# Nanobody designs against a Syf1-like HAT-repeat protein

The target is the pre-mRNA-splicing factor Syf1-like N-terminal HAT-repeats domain-containing protein from Bilateria.

Target sequence: MCSTMAEEDDLQYEEEILRNPYSVKCWMRYIEFKQSASAHALNLIYERALKELPGSYKLWYAYLKQRRKQVKRRCLTDPAFEEVNNCHERALVFMHKVKLLIRTG

Starting nanobody, numbered sequentially: QVQLVESGGGSVQAGGSLRLSCAASGNTGNIYLAGWFRQGPGKEREGVASIRTKDGTTYYTDSVKGRFTISQDNAKNTIYLQMNSLKPEDTAMYFCAGFIVERLGGRRLTLTYYWGRGTQVTVSS

Computed backbone of the complex, before any changes:
Amino acid sequence: MCSTMAEEDDLQYEEEILRNPYSVKCWMRYIEFKQSASAHALNLIYERALKELPGSYKLWYAYLKQRRKQVKRRCLTDPAFEEVNNCHERALVFMHKVKLLIRTG
Amino acid sequence: QVQLVESGGGSVQAGGSLRLSCAASGNTGNIYLAGWFRQGPGKEREGVASIRTKDGTTYYTDSVKGRFTISQDNAKNTIYLQMNSLKPEDTAMYFCAGFIVERLGGRRLTLTYYWGRGTQVTVSS
Repeated sequence: MCSTMAEEDDLQYEEEILRNPYSVKCWMRYIEFKQSASAHALNLIYERALKELPGSYKLWYAYLKQRRKQVKRRCLTDPAFEEVNNCHERALVFMHKVKLLIRTG
Repeated sequence: QVQLVESGGGSVQAGGSLRLSCAASGNTGNIYLAGWFRQGPGKEREGVASIRTKDGTTYYTDSVKGRFTISQDNAKNTIYLQMNSLKPEDTAMYFCAGFIVERLGGRRLTLTYYWGRGTQVTVSS
């Protein structure tokens, strides 16, 4: 069971995601639609996508780019900056793990 | 809360038919979309068919069009997948899934996703 907050206009995208949860294209289309939403709402959609598609370089790259924009011009000691660093290290672990599986599989 | 329980899976020879049922229980009045998904050996899970409960709009993936029919019985809170002309390629674990919409006022709402445990369909040549 998984619950999330949304708006009425999100339903068409949530239908597509339910039908195709393993499609990077479907997730990216939803993310593009939500570009004007709050940073929190957008980050949650990325985290949902990466739970289904943890090996997607496209999703990780877009997410990290978005998180870096969210902290632009902030003080280096701001907790939001630490969150972006933590997200970046998570992405490297997942992407390295995928590279290892491809090489040895 | 909503619980989804699949039934009707089994083994059948190619060309045969099966009917899958997905019974929903609990607070089912808010179900917005329900459907069937499948995952074959070594394959990614894919959507097979879905139905929007309010207006009955259906979706079918191309490989099952003309062979599979999704339907609903709102009195029993059940959706069905009639599978005809089955092929060995249809062999998979079939899952019922859907989401509930609760409107909070204005344009705000919550979405809750539910998945069944799956029922196995095996089609032998």

Every structure and binding outcome here is a computational prediction, and nothing is measured.

## CDR3 and CDR1 side chains

Design 1 makes p.Leu109Ile and p.Tyr113Phe in the nanobody's CDR3. Leu109 lies against target Ala6, Glu7, Glu8 and Leu11, while Tyr113 hydrogen-bonds to target Glu14 and Arg48 and touches Leu18. Computationally, this binder compares favorably with the starting reference and replaces it. Ile109 keeps leucine's contacts. Phe113 loses the hydroxyl's bonds but rests against Arg48 and retains a backbone bond to target Cys2, so the hydroxyl appears dispensable.

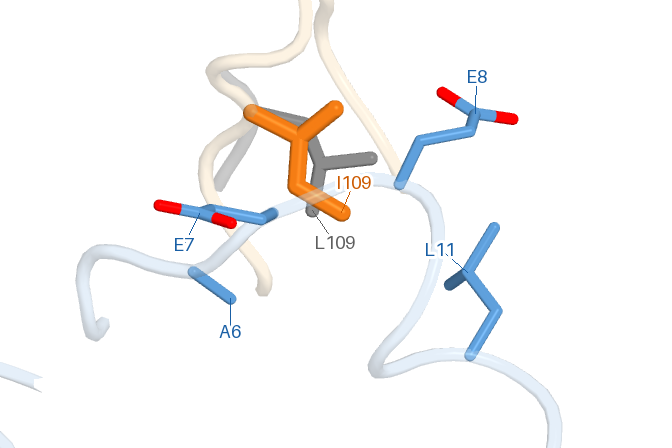
The p.Leu109Ile change beside target Ala6, Glu7, Glu8 and Leu11, with the old side chain gray, the new one orange and target residues blue. Each close-up shows one of several predicted models, with close polar atoms joined by dashes; the discussion ignores those that don't recur across predictions.

Design 2 combines p.Arg108Asn, p.Ile109Thr and p.Leu111Tyr. Arg108 only grazes the target, whereas Ile109 and Leu111 form backbone hydrogen bonds with target Ala6 and Thr4. The changes seem to hurt predicted binding badly, and no reliable complex emerges. A polar threonine or bulky tyrosine may disturb this strand pairing.

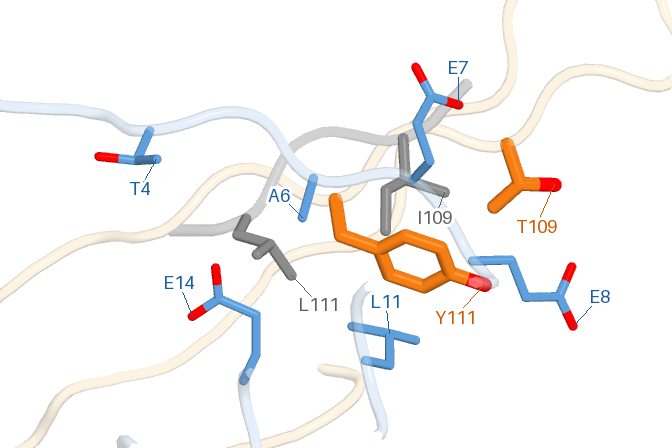
The p.Leu111Tyr and p.Ile109Thr changes with target Thr4, Ala6, Leu11 and Glu14.

Design 3 makes p.Leu33Tyr in CDR1, where leucine touches target Glu15 and Leu18. This may render the binder more potent in the predictions, and it becomes the reference. Tyr33 keeps both contacts and hydrogen-bonds to target Arg19. Its longer reach along the helix probably outweighs neighboring losses, including binder Tyr32's bond to Glu15.

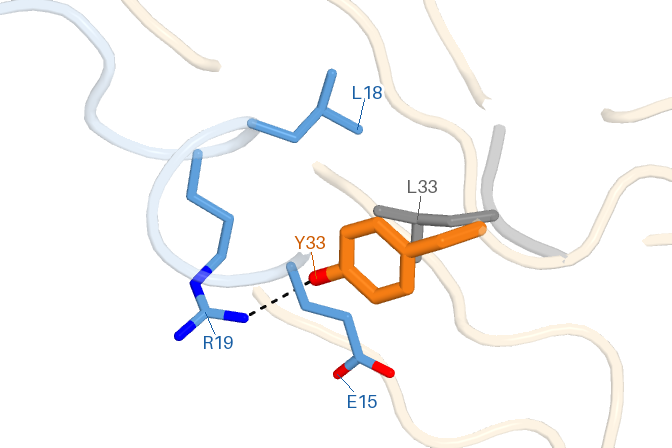
The p.Leu33Tyr change with target Glu15, Leu18 and Arg19.

Design 4 introduces p.Phe99Tyr, p.Arg108Phe and p.Ile109Tyr. Phe99 contacts target Glu14 and Glu15, Arg108 skims target Ala6, and Ile109 sits beside target Leu11. Here's the deal with this variant: it is predicted to bind far worse. Its placement is uncertain; added bulk at 99 or 109 could crowd the helix.

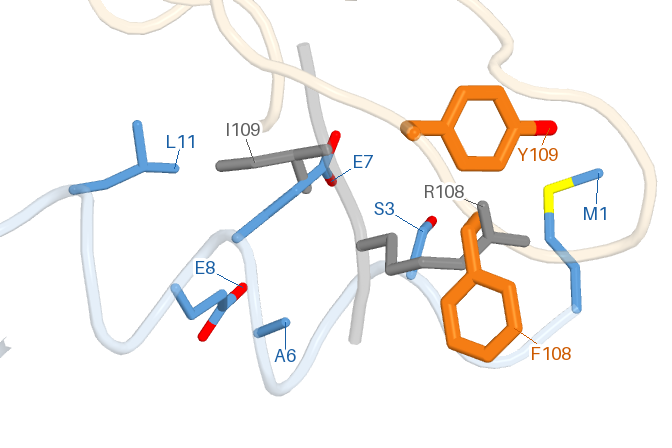
The p.Ile109Tyr and p.Arg108Phe changes with target Ala6, Glu7, Glu8 and Leu11.

Design 5 carries p.Tyr33Phe, p.Phe99Tyr and p.Arg107Phe. Tyr33 bonds to target Arg19, Phe99 meets target Glu14 and Glu15, and Arg107 forms a salt bridge with target Asp9. Against the reference, the variant is modelled to bind much more weakly, without a dependable pose. Tyr99 recurs from design 4, making its hydroxyl a suspect, though it is never tested alone.

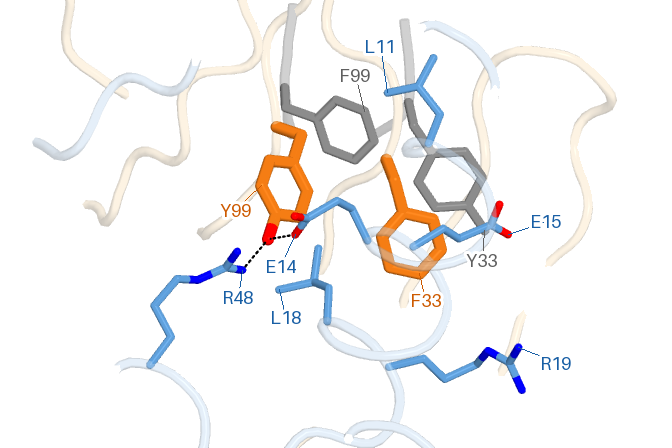
The p.Tyr33Phe and p.Phe99Tyr changes with target Glu14, Glu15, Leu18 and Arg19.

## The target's N-terminus and charged residues

Design 6 makes p.Leu104Ile and p.Tyr114Trp, at positions touching target Met5 and Met1, respectively. Predicted recognition is intact but about the same, so the reference stands. Both contacts persist, suggesting that these methionines accept nonpolar partners of varied shape.

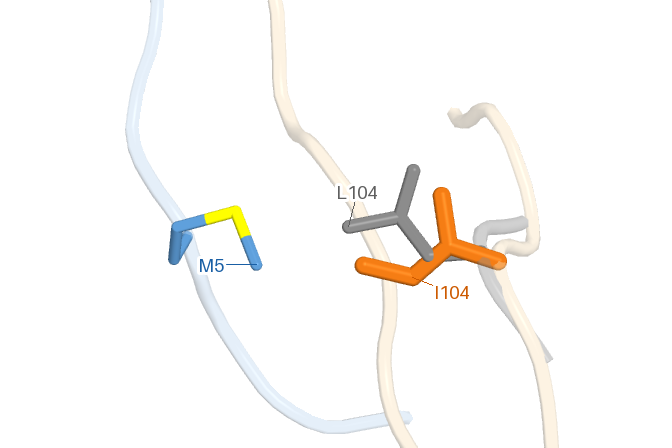
The p.Leu104Ile change beside target Met5.

Design 7 pairs p.Tyr33Phe with p.Phe113Asp. Tyr33 bonds to target Arg19, while Phe113 pairs with the target Cys2 backbone and leans on Arg48. Computationally, this binder compares unfavorably with the reference. Phe33 still covers the helix but lacks the hydrogen bond, and Asp113 loses both interactions. Either loss could matter, and aspartate may also be repelled by target Glu14.

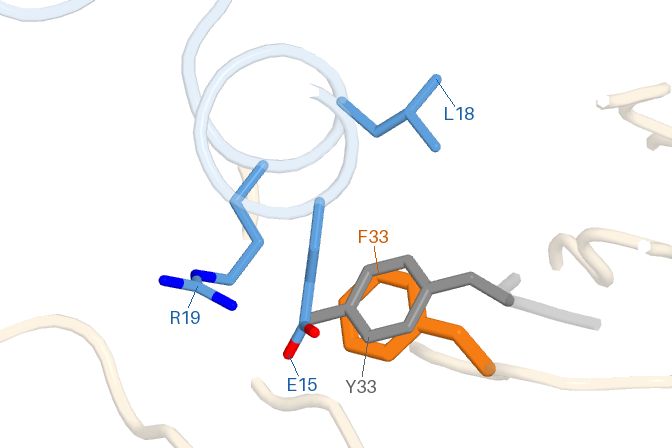
The p.Tyr33Phe change with target Glu15, Leu18 and Arg19.

Design 8 combines p.Tyr32Met, p.Arg103Ser and p.Thr112Lys. The old residues touch target Leu11, form a salt bridge with target Glu8 and hydrogen-bond to target Ser3, respectively. The changes seem to hurt greatly, leaving no trustworthy predicted complex. Serine cannot supply arginine's charge, and lysine may be too long to reproduce threonine's bond.

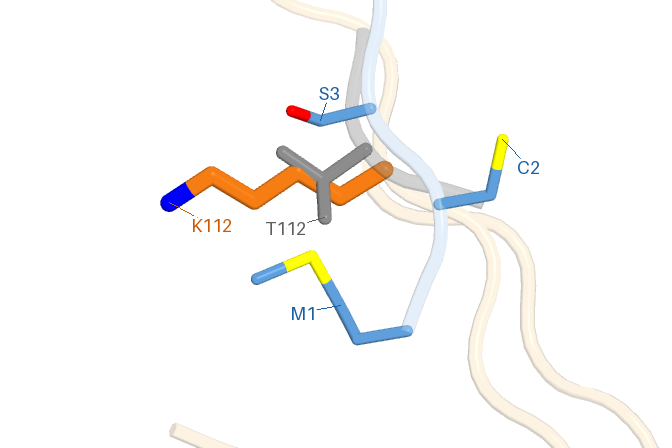
The p.Thr112Lys change with target Met1, Cys2 and Ser3.

Design 9 makes p.Tyr33Asn, p.Ile109Asp and p.Tyr114Phe. Tyr33 spans target Glu15, Leu18 and Arg19, Ile109 lies by target Glu7, Glu8 and Leu11, and Tyr114 touches target Met1. These changes may render the binder far less potent, by prediction. The pose is unresolved, but an aspartate among glutamates and a leucine plausibly suits neither, and asparagine offers little to cover Leu18.

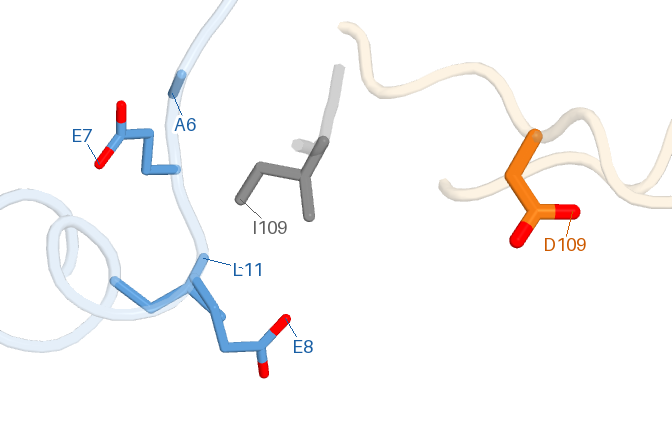
The p.Ile109Asp change, laid onto the reference pose, with target Ala6, Glu7, Glu8 and Leu11.

Design 10 introduces p.Ser50Gly in CDR2, plus p.Arg107Val and p.Ile109Leu. Ser50 brushes target Arg19, Arg107 bonds to target Asp9 and the Glu8 backbone, and Ile109 pairs with target Ala6. The upshot is about the same predicted binding, and the reference stays. Gly50 makes no lasting contact, Val107 trades arginine's bonds for contact with target Glu7, and Leu109 keeps the pairing. New contacts elsewhere, including binder Val101 with target Leu11, may compensate.

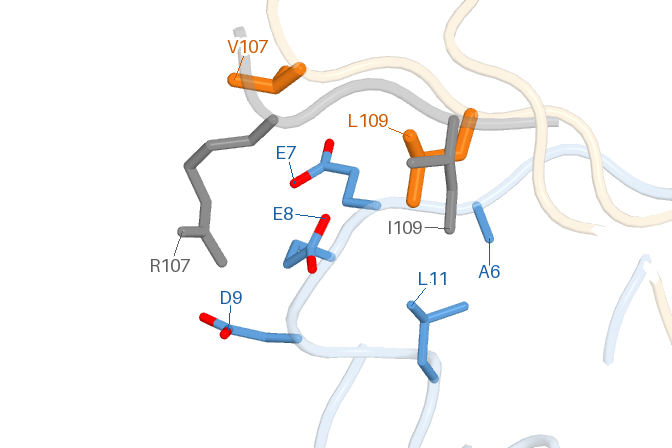
The p.Ile109Leu and p.Arg107Val changes with target Ala6, Glu7, Glu8, Asp9 and Leu11.

Design 11 makes p.Tyr33Arg and p.Arg103Gln, replacing partners of target Arg19 and Glu8, respectively. Against the reference, the variant is expected to bind far more weakly, and it cannot be placed reliably. Arg33 would bring like charge toward Arg19, while Gln103 cannot form a salt bridge. Either could be responsible.

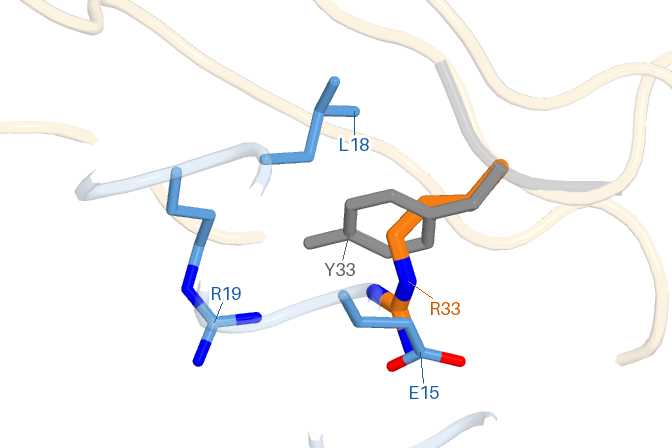
The p.Tyr33Arg change, laid onto the reference pose, with target Glu15, Leu18 and Arg19.

## CDR1 near the target helix

Design 12 makes only p.Gly35Trp, where glycine lightly touches target Leu18. Predicted recognition is much poorer, with no credible pose. Tryptophan probably has no room here, either against the helix or within the nanobody.

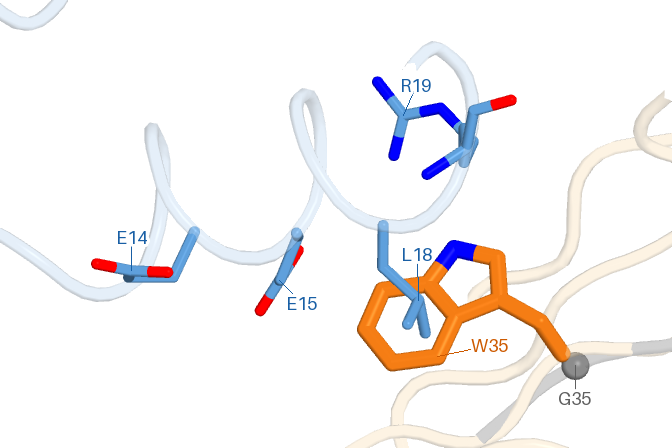
The p.Gly35Trp change, laid onto the reference pose, with target Glu14, Glu15, Leu18 and Arg19.

Design 13 pairs p.Ala34Tyr with p.Thr112Trp. Ala34 grazes target Leu18, and Thr112 hydrogen-bonds to target Ser3. Computationally, this binder compares very unfavorably with the reference. Tyr34 makes no sustained contact, and Trp112 touches target Met1 and Ser3 without the bond. Binder Phe99 loses target Glu14 and Glu15, suggesting that added bulk shifts the fit.

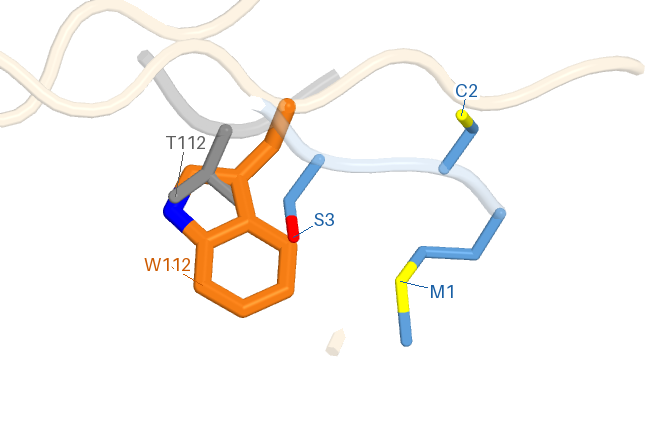
The p.Thr112Trp change with target Met1, Cys2 and Ser3.

Design 14 carries p.Tyr32Asp, p.Tyr59Phe and p.Phe113Leu, whose old side chains contact target Leu11, Arg19 and Arg48, respectively. The changes seem to hurt predicted binding. Phe59 retains its contact, Asp32 scarcely reaches Leu11, and Leu113 keeps its backbone bond but touches target Leu18 instead of Arg48. Losing the ring at 32 or 113 may be the cost.

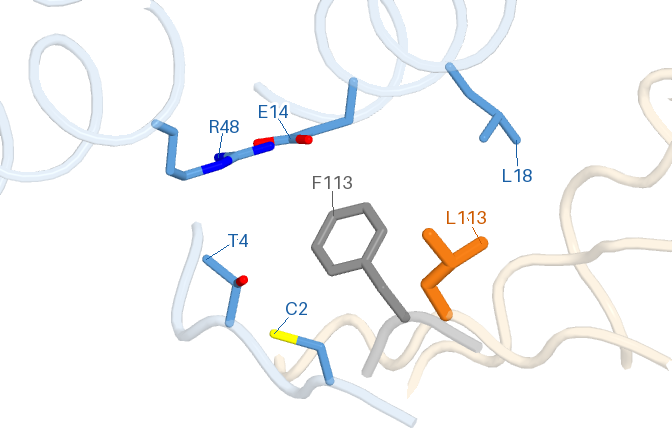
The p.Phe113Leu change with target Cys2, Glu14, Leu18 and Arg48.

## The CDR3 strand and outlying loop positions

Design 15 combines p.Thr53Trp, p.Thr110Leu and p.Leu111Ile. Thr53 in CDR2 has no regular target contact, Thr110 skims target Ser3 through Met5, and Leu111 touches target Thr4, Ala6 and Glu14. Together they may render the binder more potent in the predictions, and this becomes the reference. Leu110 settles against Ser3 and Met5, while Ile111 keeps the Thr4 backbone bond and reaches target Leu11. Fuller nonpolar packing is a plausible reason, though no change is isolated. Trp53 makes no steady contact, leaving its role unexplained.

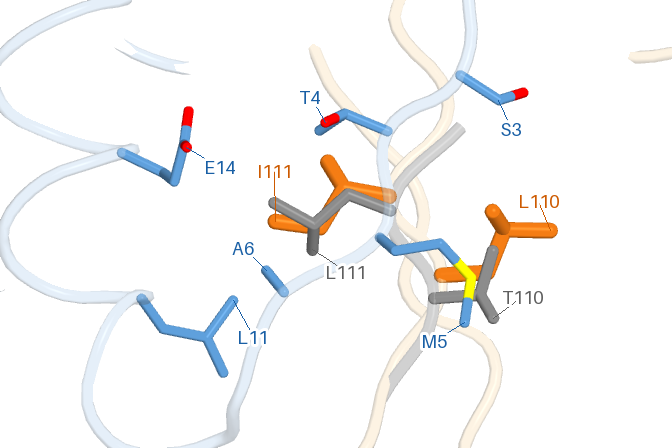
The p.Leu111Ile and p.Thr110Leu changes with target Ser3, Thr4, Met5, Ala6, Leu11 and Glu14.

Design 16 makes p.Gly29Ser at a CDR1 position without stable target contact. The verdict is about the same predicted binding, so the reference is kept. Serine also stays off the target, which likely explains the tie.

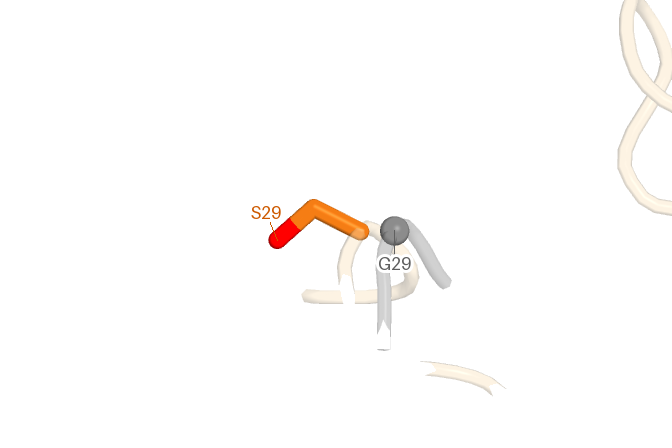
The p.Gly29Ser change, with no target residue close enough to draw.

## What this target wants

Design 15 is the best overall, with a confidently modelled interface and much better predicted binding than the start. It carries p.Leu33Tyr, p.Thr53Trp, p.Leu109Ile, p.Thr110Leu, p.Leu111Ile and p.Tyr113Phe.

Final sequence: QVQLVESGGGSVQAGGSLRLSCAASGNTGNIYYAGWFRQGPGKEREGVASIRWKDGTTYYTDSVKGRFTISQDNAKNTIYLQMNSLKPEDTAMYFCAGFIVERLGGRRILITFYWGRGTQVTVSS

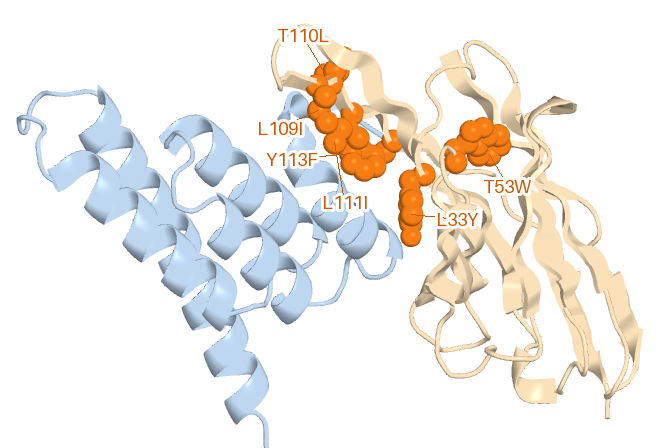
The final complex, with the target pale blue, the binder pale orange and side chains differing from the start as orange spheres.

The predictions favor a CDR3 whose backbone pairs with target Cys2, Thr4, Ala6 and Glu8. Along it, they favor isoleucine or leucine at binder positions 109 and 111 near target Ala6 and Leu11, leucine at 110 against target Met5, threonine at 112 for target Ser3, and phenylalanine at 113.

On the target helix from Leu11 to Arg19, they favor aromatic cover from binder Tyr32, Tyr33, Phe37, Tyr59 and Phe99. Tyr33, which bonds to target Arg19, is the only gain shown in isolation. Binder Arg52, Arg103 and Arg107 complement target Glu15, Glu8 and Asp9, although Arg107 appears replaceable. Binder positions 29, 104 and 114 tolerate the modest changes in designs 6 and 16.

The clearest thing to avoid is bulk at binder position 35. With less certainty, because these changes come in combinations, the predictions also disfavor aspartate at 32, 109 or 113, threonine or tyrosine at 109, tyrosine at 34, 99 or 111, asparagine or arginine at 33, large residues at 112, and loss of the positive charge at 103.